# Editing a minibinder against Mini-ribonuclease 3

The target was Mini-ribonuclease 3 from Eubacteriales.

Target sequence: MEPILYSKTEATRMLHLALAFVGDAVYELYIRTHILSDGNMTAGALHKTAIKYVCAHGQAYAAEMLKDKLSEEETYIFKRGRNAWSATVPKNCNVTEYRQATGLEALIGYLHLIGEKDRTDEILSFCVSQIDQKEE

Starting binder sequence: QKKFFHFSDKQVEYLKEMRAEFRELKKAFKYLLKNADDNDKKGKKILKDEIAWSQKHIKGLNSFLKAVKQ

The two are predicted to dock like this:
């Protein structure tokens, strides 16, 4: 592997993007595993249910509901992930929601990679419950 | 030197465990597709899409694990 030289800013951004990548995978895996365990889910309901949780709008809403329930450390990780996305936002997306979703994913990725399984599950379950309540 | 970030052996282990979970999820969707009603074309398409999505994450984790290994 060739040496990679990064500025301090670039290294920080790359770390948070790596955390968000992991967190995206954890979150999406949780949602689909949760849906499949229901047993009564039709194929149509599976698609509709998964989308409401995994889209940036849903994740941004869950992140907003979560903010008062995070520790100082968790808040720090969330904010760094959210703010690291300042220069490379996908075209034609809601920037605020995308950044909020990225912050949430960075937090989830962080907790997963440090082995905080109970806290990770608690946060994931909370996100699902909040999105469900919003749609009622 | 390689100083800006790296993943420990334990963190790599967690990533490999997550990849295994996606493989199991892919198997579950394949099972559902195999047993789906042939007349439920919409349901079968949704299951095919979920299989492809599962594979996409497996491939992404493969590439990510290759990039972060020491």
């Amino acid at each position: 592997m060739e040496p990679i030289l990064y500025s301090k800013t670039e290294a920080t951004r790359m770390l948070h993007l790596a955390l968000a990548f992991v967190g995206d995978a954890v979150y999406e895996l949780y949602i689909r595993t949760h849906i499949l365990s229901d047993g009564n889910m039709t194929a149509g309901a599976l698609h509709k249910t998964a989308i409401k949780y995994v889209c940036a709008h849903g994740q941004a809403y869950a992140a907003e509901m979560l903010k008062d329930k995070l520790s100082e450390e968790e808040t720090y990780i969330f904010k760094r992930g959210r703010n690291a996305w300042s220069a490379t936002v996908p075209k034609n997306c809601n920037v605020t929601e995308y950044r909020q979703a990225t912050g949430l994913e960075a937090l989830i990725g962080y907790l997963h990679l440090i082995g905080e399984k109970d806290r990770t599950d608690e946060i994931l379950s909370f996100c699902v419950s909040q999105i469900d309540q919003k749609e009622e | 030197q390689k100083k800006f970030f790296h993943f420990s052996d334990k963190q790599v282990e967690y990533l490999k465990e997550m990849r295994a979970e996606f493989r199991e999820l892919k198997k579950a969707f394949k099972y559902l597709l195999k047993n789906a009603d042939d007349n439920d074309k919409k349901g079968k398409k949704i299951l095919k899409d979920e299989i492809a999505w599962s594979q996409k994450h497996i491939k992404g984790l493969n590439s990510f694990l290759k990039a972060v290994k020491q």

All structures and outcomes here were computed, and none was confirmed by experiment.

## Round 1: E21V and F29M

In the binder's first helix, E21 rested against target L29, and F29 against target R32 and L36. Binding was modelled for E21V with F29M, which hurt it severely. No reliable bound arrangement emerged, leaving no contacts to interpret and no way to separate the edits. The starting design remained the running best.

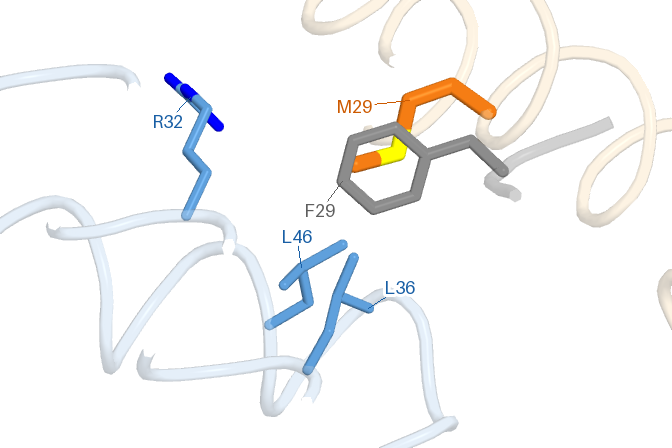
F29M near target R32, L36 and L46, with the old side chain in gray, the new one in orange and target residues in blue. Dashes in these pictures mark polar contacts in a single prediction; a bond that most other predictions lack is treated as absent in the text.

## Round 2: E21G

E21G removed the first-helix glutamate side chain that lay against target L29. The prediction was that recognition of the target would improve, and this became the running best. Glycine only grazed target L29, while the backbone of binder Y14 gained a hydrogen bond to target H112 and binder E50 stopped packing against target R32. Removing a charged group beside a leucine may have let the helix settle more comfortably.

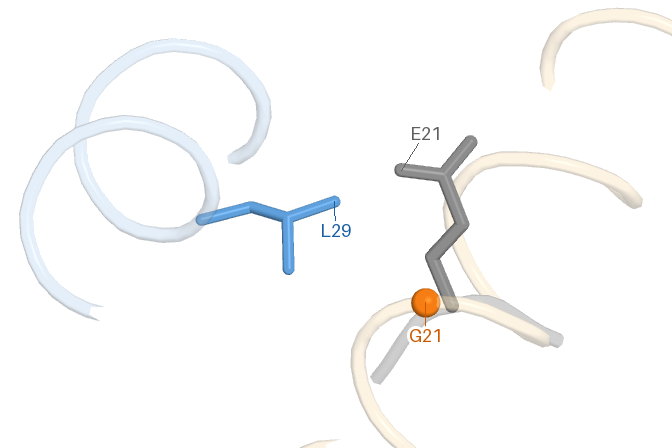
E21G beside target L29.

## Round 3: W53L

In the binder's second helix, W53 contacted target E28 and R32. The model estimated that W53L boosted binding, so it was carried forward. Leucine retained the R32 contact, and binder H57 shifted from target A25 to E28. The smaller side chain plausibly covered the arginine's nonpolar stem with less crowding.

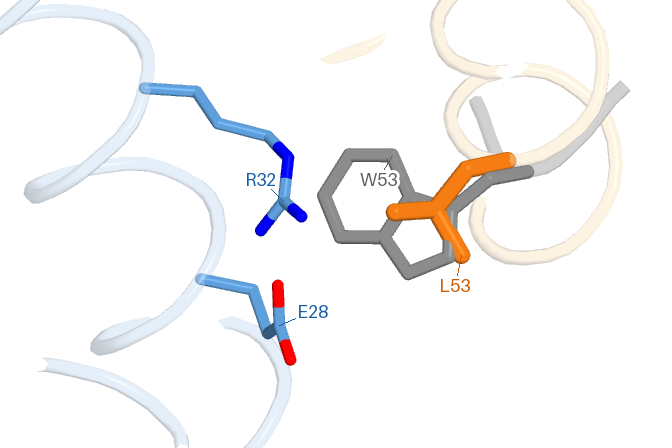
W53L with target E28 and R32.

## Round 4: Y14Q and L53K

Binder Y14, in the first helix, lay against target H112, L113 and G115, while binder L53 touched target R32. The variant with Y14Q and L53K lost much of its predicted affinity and was discarded. Glutamine hydrogen-bonded to the target H112 backbone but lost the tyrosine's packing, and the salt bridge from binder E17 to target K117 disappeared. Lysine put a positive charge near target R32. Lost packing, repulsion or both could have been responsible.

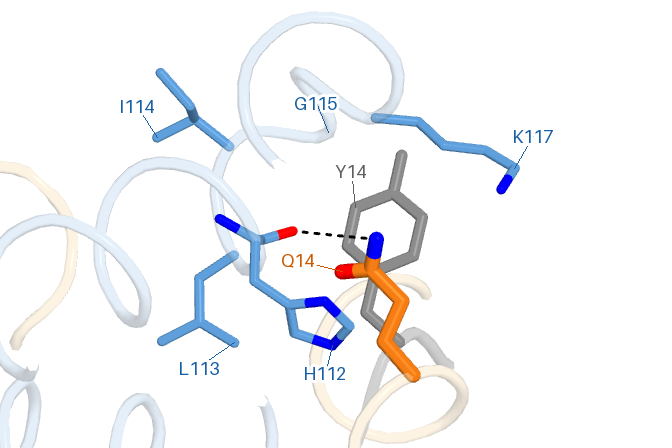
Y14Q among target H112, L113, I114, G115 and K117.

## Round 5: F22V

Binder F22 reached from the first helix to target A25, E28 and L29. Binding was computed for F22V, which weakened it greatly, and the edit was dropped. Valine scarcely reached target L29, and binder F64 lost contact with target F21. The missing ring probably left a gap that new contacts from binder F29 and H57 could not offset.

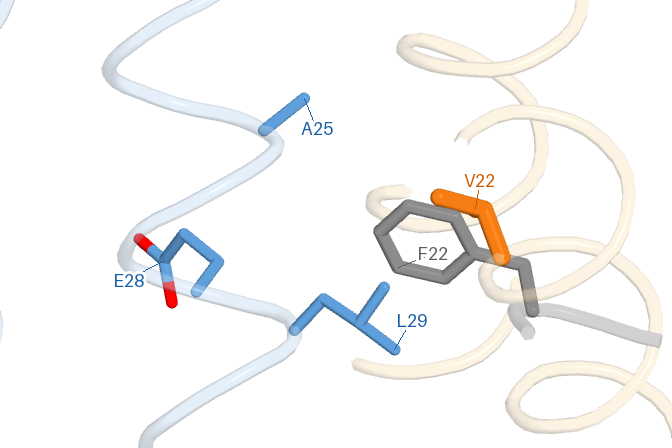
F22V with target A25, E28 and L29.

## Round 6: K2I

K2, in the binder's opening loop, had no consistent contact with the target. With K2I, recognition was expected to continue essentially unaltered, and the running best stood. Isoleucine merely brushed target I4, suggesting that this position lay outside the main interface.

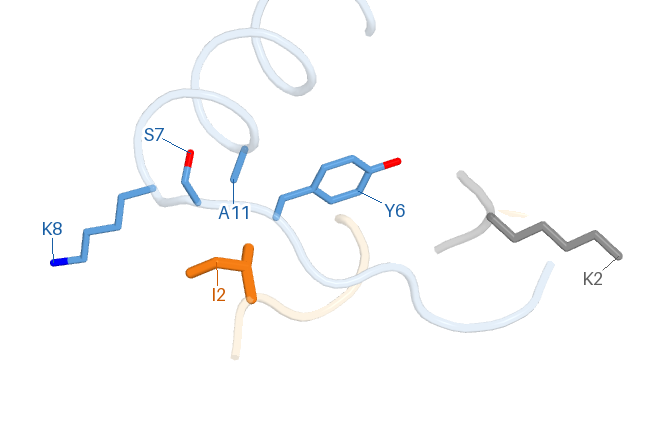
K2I near target Y6, S7, K8 and A11, with the old binder laid onto the new pose.

## Round 7: K2L and Y14R

Binder K2 lacked a steady partner, whereas binder Y14 touched target H112, L113 and G115. The model estimated that K2L with Y14R strengthened binding, and both joined the running best.

Leucine found no steady partner either. Arginine preserved the tyrosine's contacts and added a hydrogen bond to the target L113 backbone. Binder M18 gained contacts with target V22 and H112, although binder E17 lost its salt bridge to target K117. The contacts pointed toward arginine, whose long stem can pack while its tip donates hydrogen bonds, but neither edit was tested alone.

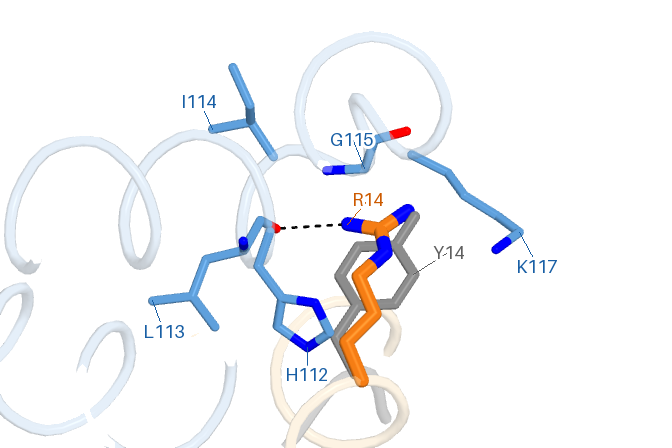
Y14R among target H112, L113, I114, G115 and K117.

## Round 8: F22T

F22T put a small polar residue where the binder's ring had covered target A25, E28 and L29. The variant suffered a large loss of predicted affinity and was set aside. Threonine hardly met target L29, and binder F64 again lost target F21. Since similarly shaped, nonpolar valine had also fared badly, lost bulk seemed a likelier cause than polarity.

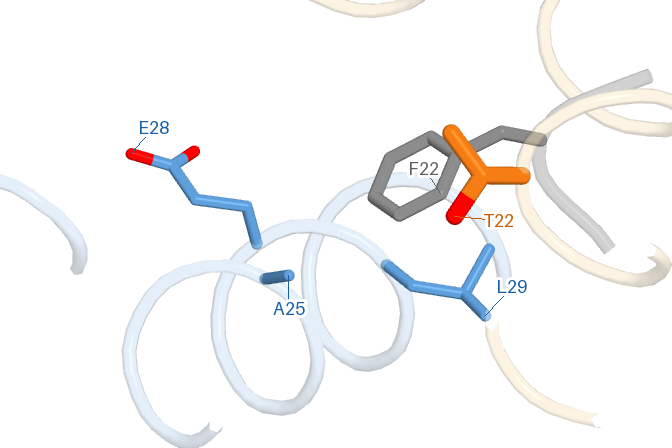
F22T with target A25, E28 and L29.

## Round 9: L47H

Binder L47, in the second helix, sat against target A43. Binding was modelled for L47H, which hurt it badly, so leucine stayed. Histidine still touched target A43, and the contacts did not explain the drop. Partly burying a polar ring was one possible cost.

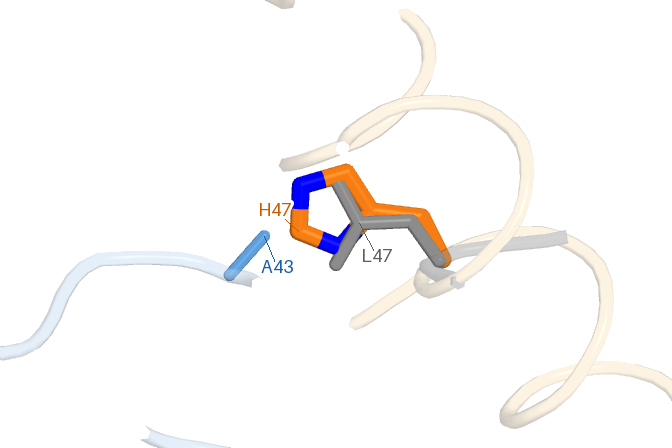
L47H beside target A43.

## Round 10: M18L

Binder M18, in the first helix, contacted target V22, A25, V26 and H112. With M18L, recognition was predicted to improve, giving a new running best. Leucine kept target A25 and V26 and exchanged the other partners for target L29, while binder L61 gained contact with target F21. A branched, less flexible side chain may have fitted this hydrophobic patch more neatly.

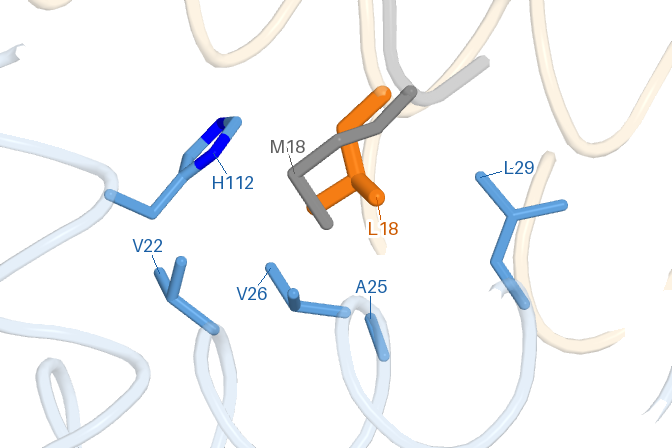
M18L among target V22, A25, V26, L29 and H112.

## Round 11: L25F

Binder L25, in the first helix, lay against target L29 and R32. The L25F variant lost predicted affinity and was not kept. Phenylalanine retained both partners and also reached target T33 and L36, but binder E50 stopped packing against target R32. The ring may have disturbed the arrangement around that arginine, so that touching more residues did not amount to a better fit.

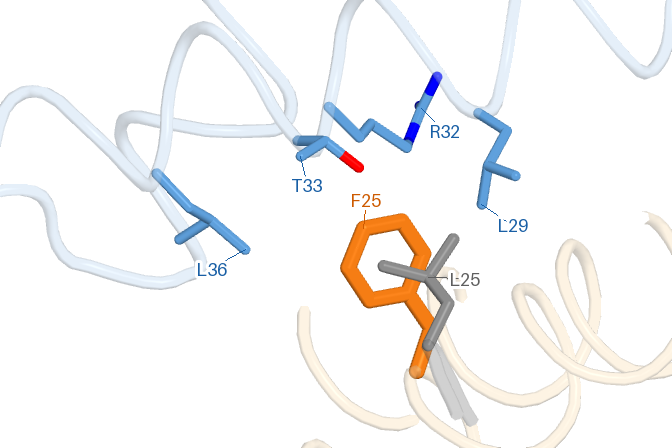
L25F with target L29, R32, T33 and L36.

## Round 12: G21V

Binder G21 only skimmed target L29. The model estimated that G21V sharply diminished binding, so glycine stayed. Valine packed against target L29, but binder L18 and L25 both lost that partner, and binder F22 lost target E28. Valine seemingly propped its neighbors away from the surface. A need for space here would also explain why glycine had outperformed glutamate, and perhaps part of the first round's result.

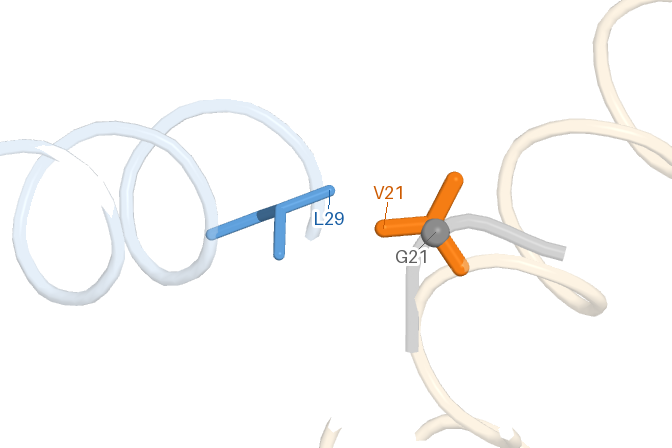
G21V beside target L29.

## Round 13: F29A

In the running best, binder F29 contacted target L36 and L46. Binding was computed for F29A, which hurt it, and the edit was dropped. Alanine made no lasting target contact, and binder E50 lost its packing against target L46. A methyl group was probably too short to reach these leucines.

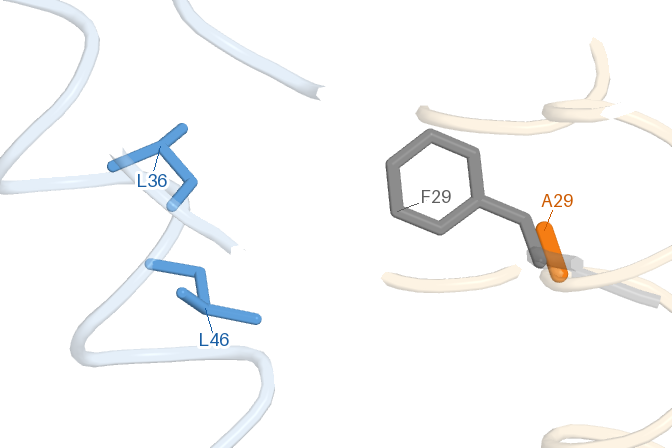
F29A with target L36 and L46.

## Round 14: L18K

L18K replaced the binder leucine resting on target A25, V26 and L29. Recognition was expected to deteriorate with this edit, so leucine remained. Lysine touched target V26 and H112 but left A25 and L29, and binder H57 also lost target A25. A charged side chain was probably a poor match for this largely nonpolar patch.

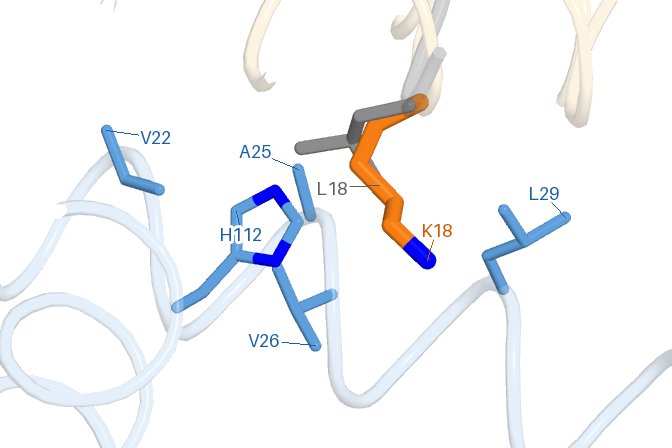
L18K among target V22, A25, V26, L29 and H112.

## Round 15: E50M

Binder E50, in the second helix, lay against target R32 and L46 and formed a salt bridge with that arginine. The model estimated that E50M diminished binding, and glutamate was retained. Methionine still touched target R32 but could not pair with its charge, which was the likely cost. Binder F29 also lost target L46, and binder L61 lost target F21.

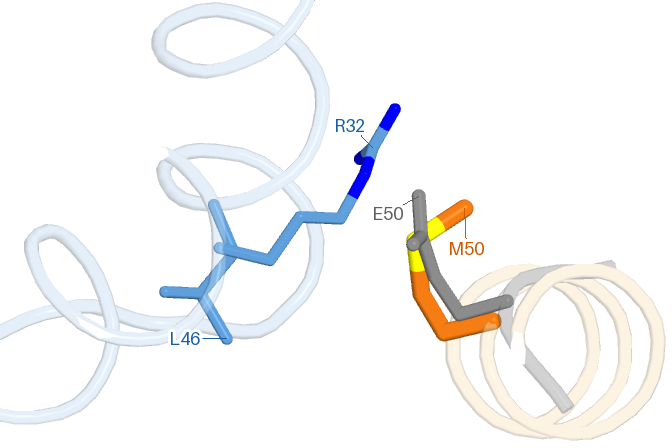
E50M with target R32 and L46.

## Round 16: F29L and G43A

Binder F29 touched target L36 and L46, while binder G43, in the second helix, grazed target A43. The variant with F29L and G43A roughly kept its predicted affinity, leaving the running best unchanged. The new leucine held target L36, and the new alanine brushed target G44. Binder I46 lost target H47, and binder L61 lost target F21. Leucine may have preserved enough hydrophobic contact, although the edits could have offset each other.

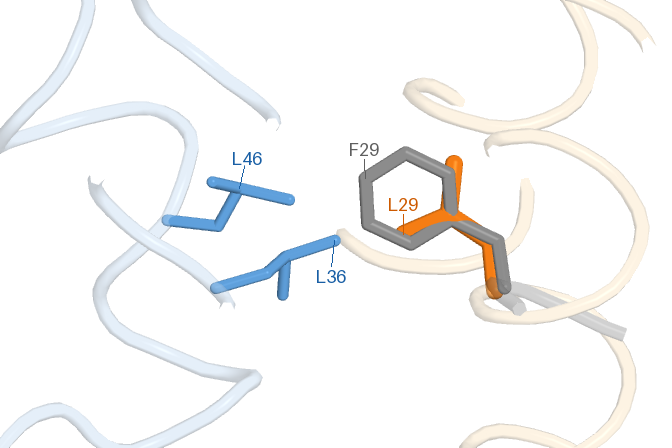
F29L with target L36 and L46.

## Round 17: L53W and F64H

Binder L53 touched target R32, and F64, farther along the binder's second helix, covered target A18, F21 and V22. Binding was modelled for L53W with F64H, which weakened it greatly, and neither was kept.

Tryptophan regained target E28, while histidine retained only target F21. Binder R14 moved its hydrogen bonding from target L113 toward H112 and approached the like charge of target K117. Binder L18 and F22 also lost contacts. Tryptophan had already proved less favorable in round 3, and a polar histidine on a hydrophobic patch plausibly added to the damage.

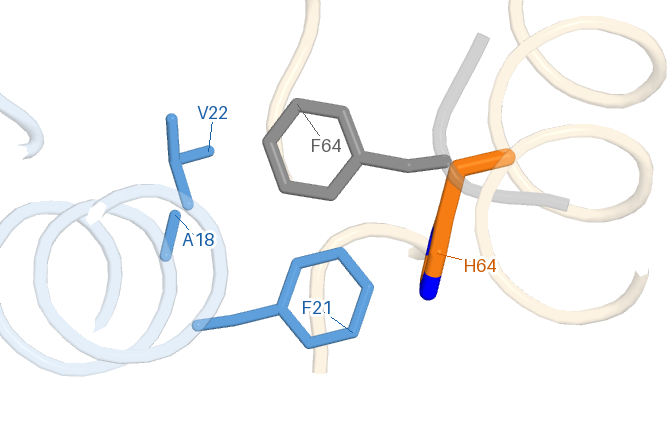
F64H with target A18, F21 and V22.

## Round 18: L18V

L18V shortened the binder side chain lying on target A25, V26 and L29. Recognition was predicted to stay about the same, and the running best kept leucine. Valine contacted target A25 and H112. The position apparently accepted either branched hydrophobic residue, even with different partners.

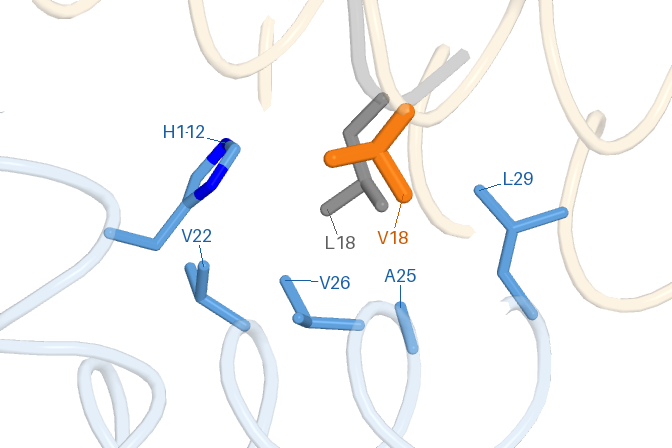
L18V among target V22, A25, V26, L29 and H112.

## The final design

The overall best design came from round 10 and carried K2L, Y14R, M18L, E21G and W53L. Its predicted binding was far better than the starting design's, and its interface was modelled with confidence.

Final binder sequence: QLKFFHFSDKQVERLKELRAGFRELKKAFKYLLKNADDNDKKGKKILKDEIALSQKHIKGLNSFLKAVKQ

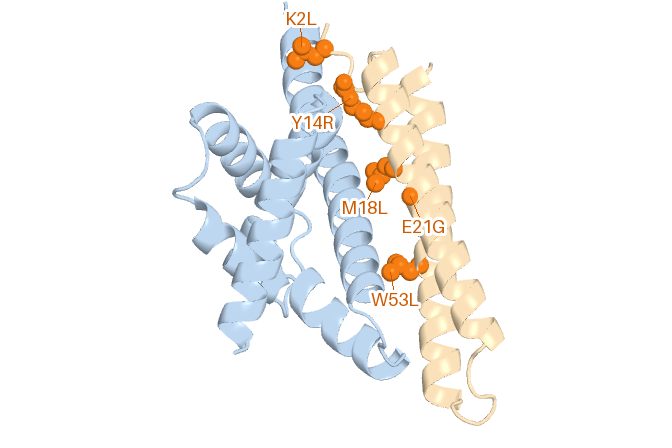
The whole final complex, with the target in pale blue, the binder in pale orange and side chains that differ from the start as orange spheres.

## What this target wants from a binder

The predictions favored a closely fitted hydrophobic face on the binder's first helix. That meant leucine or valine at 18, a large ring at 22 over target A25, E28 and L29, leucine at 25, and a side chain at 29 long enough to reach target L36. Glycine at 21 appeared to give these neighbors room. Arginine at 14, favored together with K2L, combined packing with hydrogen bonds at target H112 and L113.

On the second helix, the predictions favored leucine at 47, with glutamate at 50 and leucine at 53 against target R32. Binder F64 covered target A18, F21 and V22, though it was never edited alone. Binder F7, Q11, L15, I46, H57 and L61 completed the interface but went untested.

The binder changes to avoid, by these predictions, were small residues at 22, alanine at 29, added bulk at 21 or 25, lysine at 18, histidine at 47 and loss of the negative charge at 50. Paired edits also cast suspicion on glutamine at 14, lysine at 53 and histidine at 64.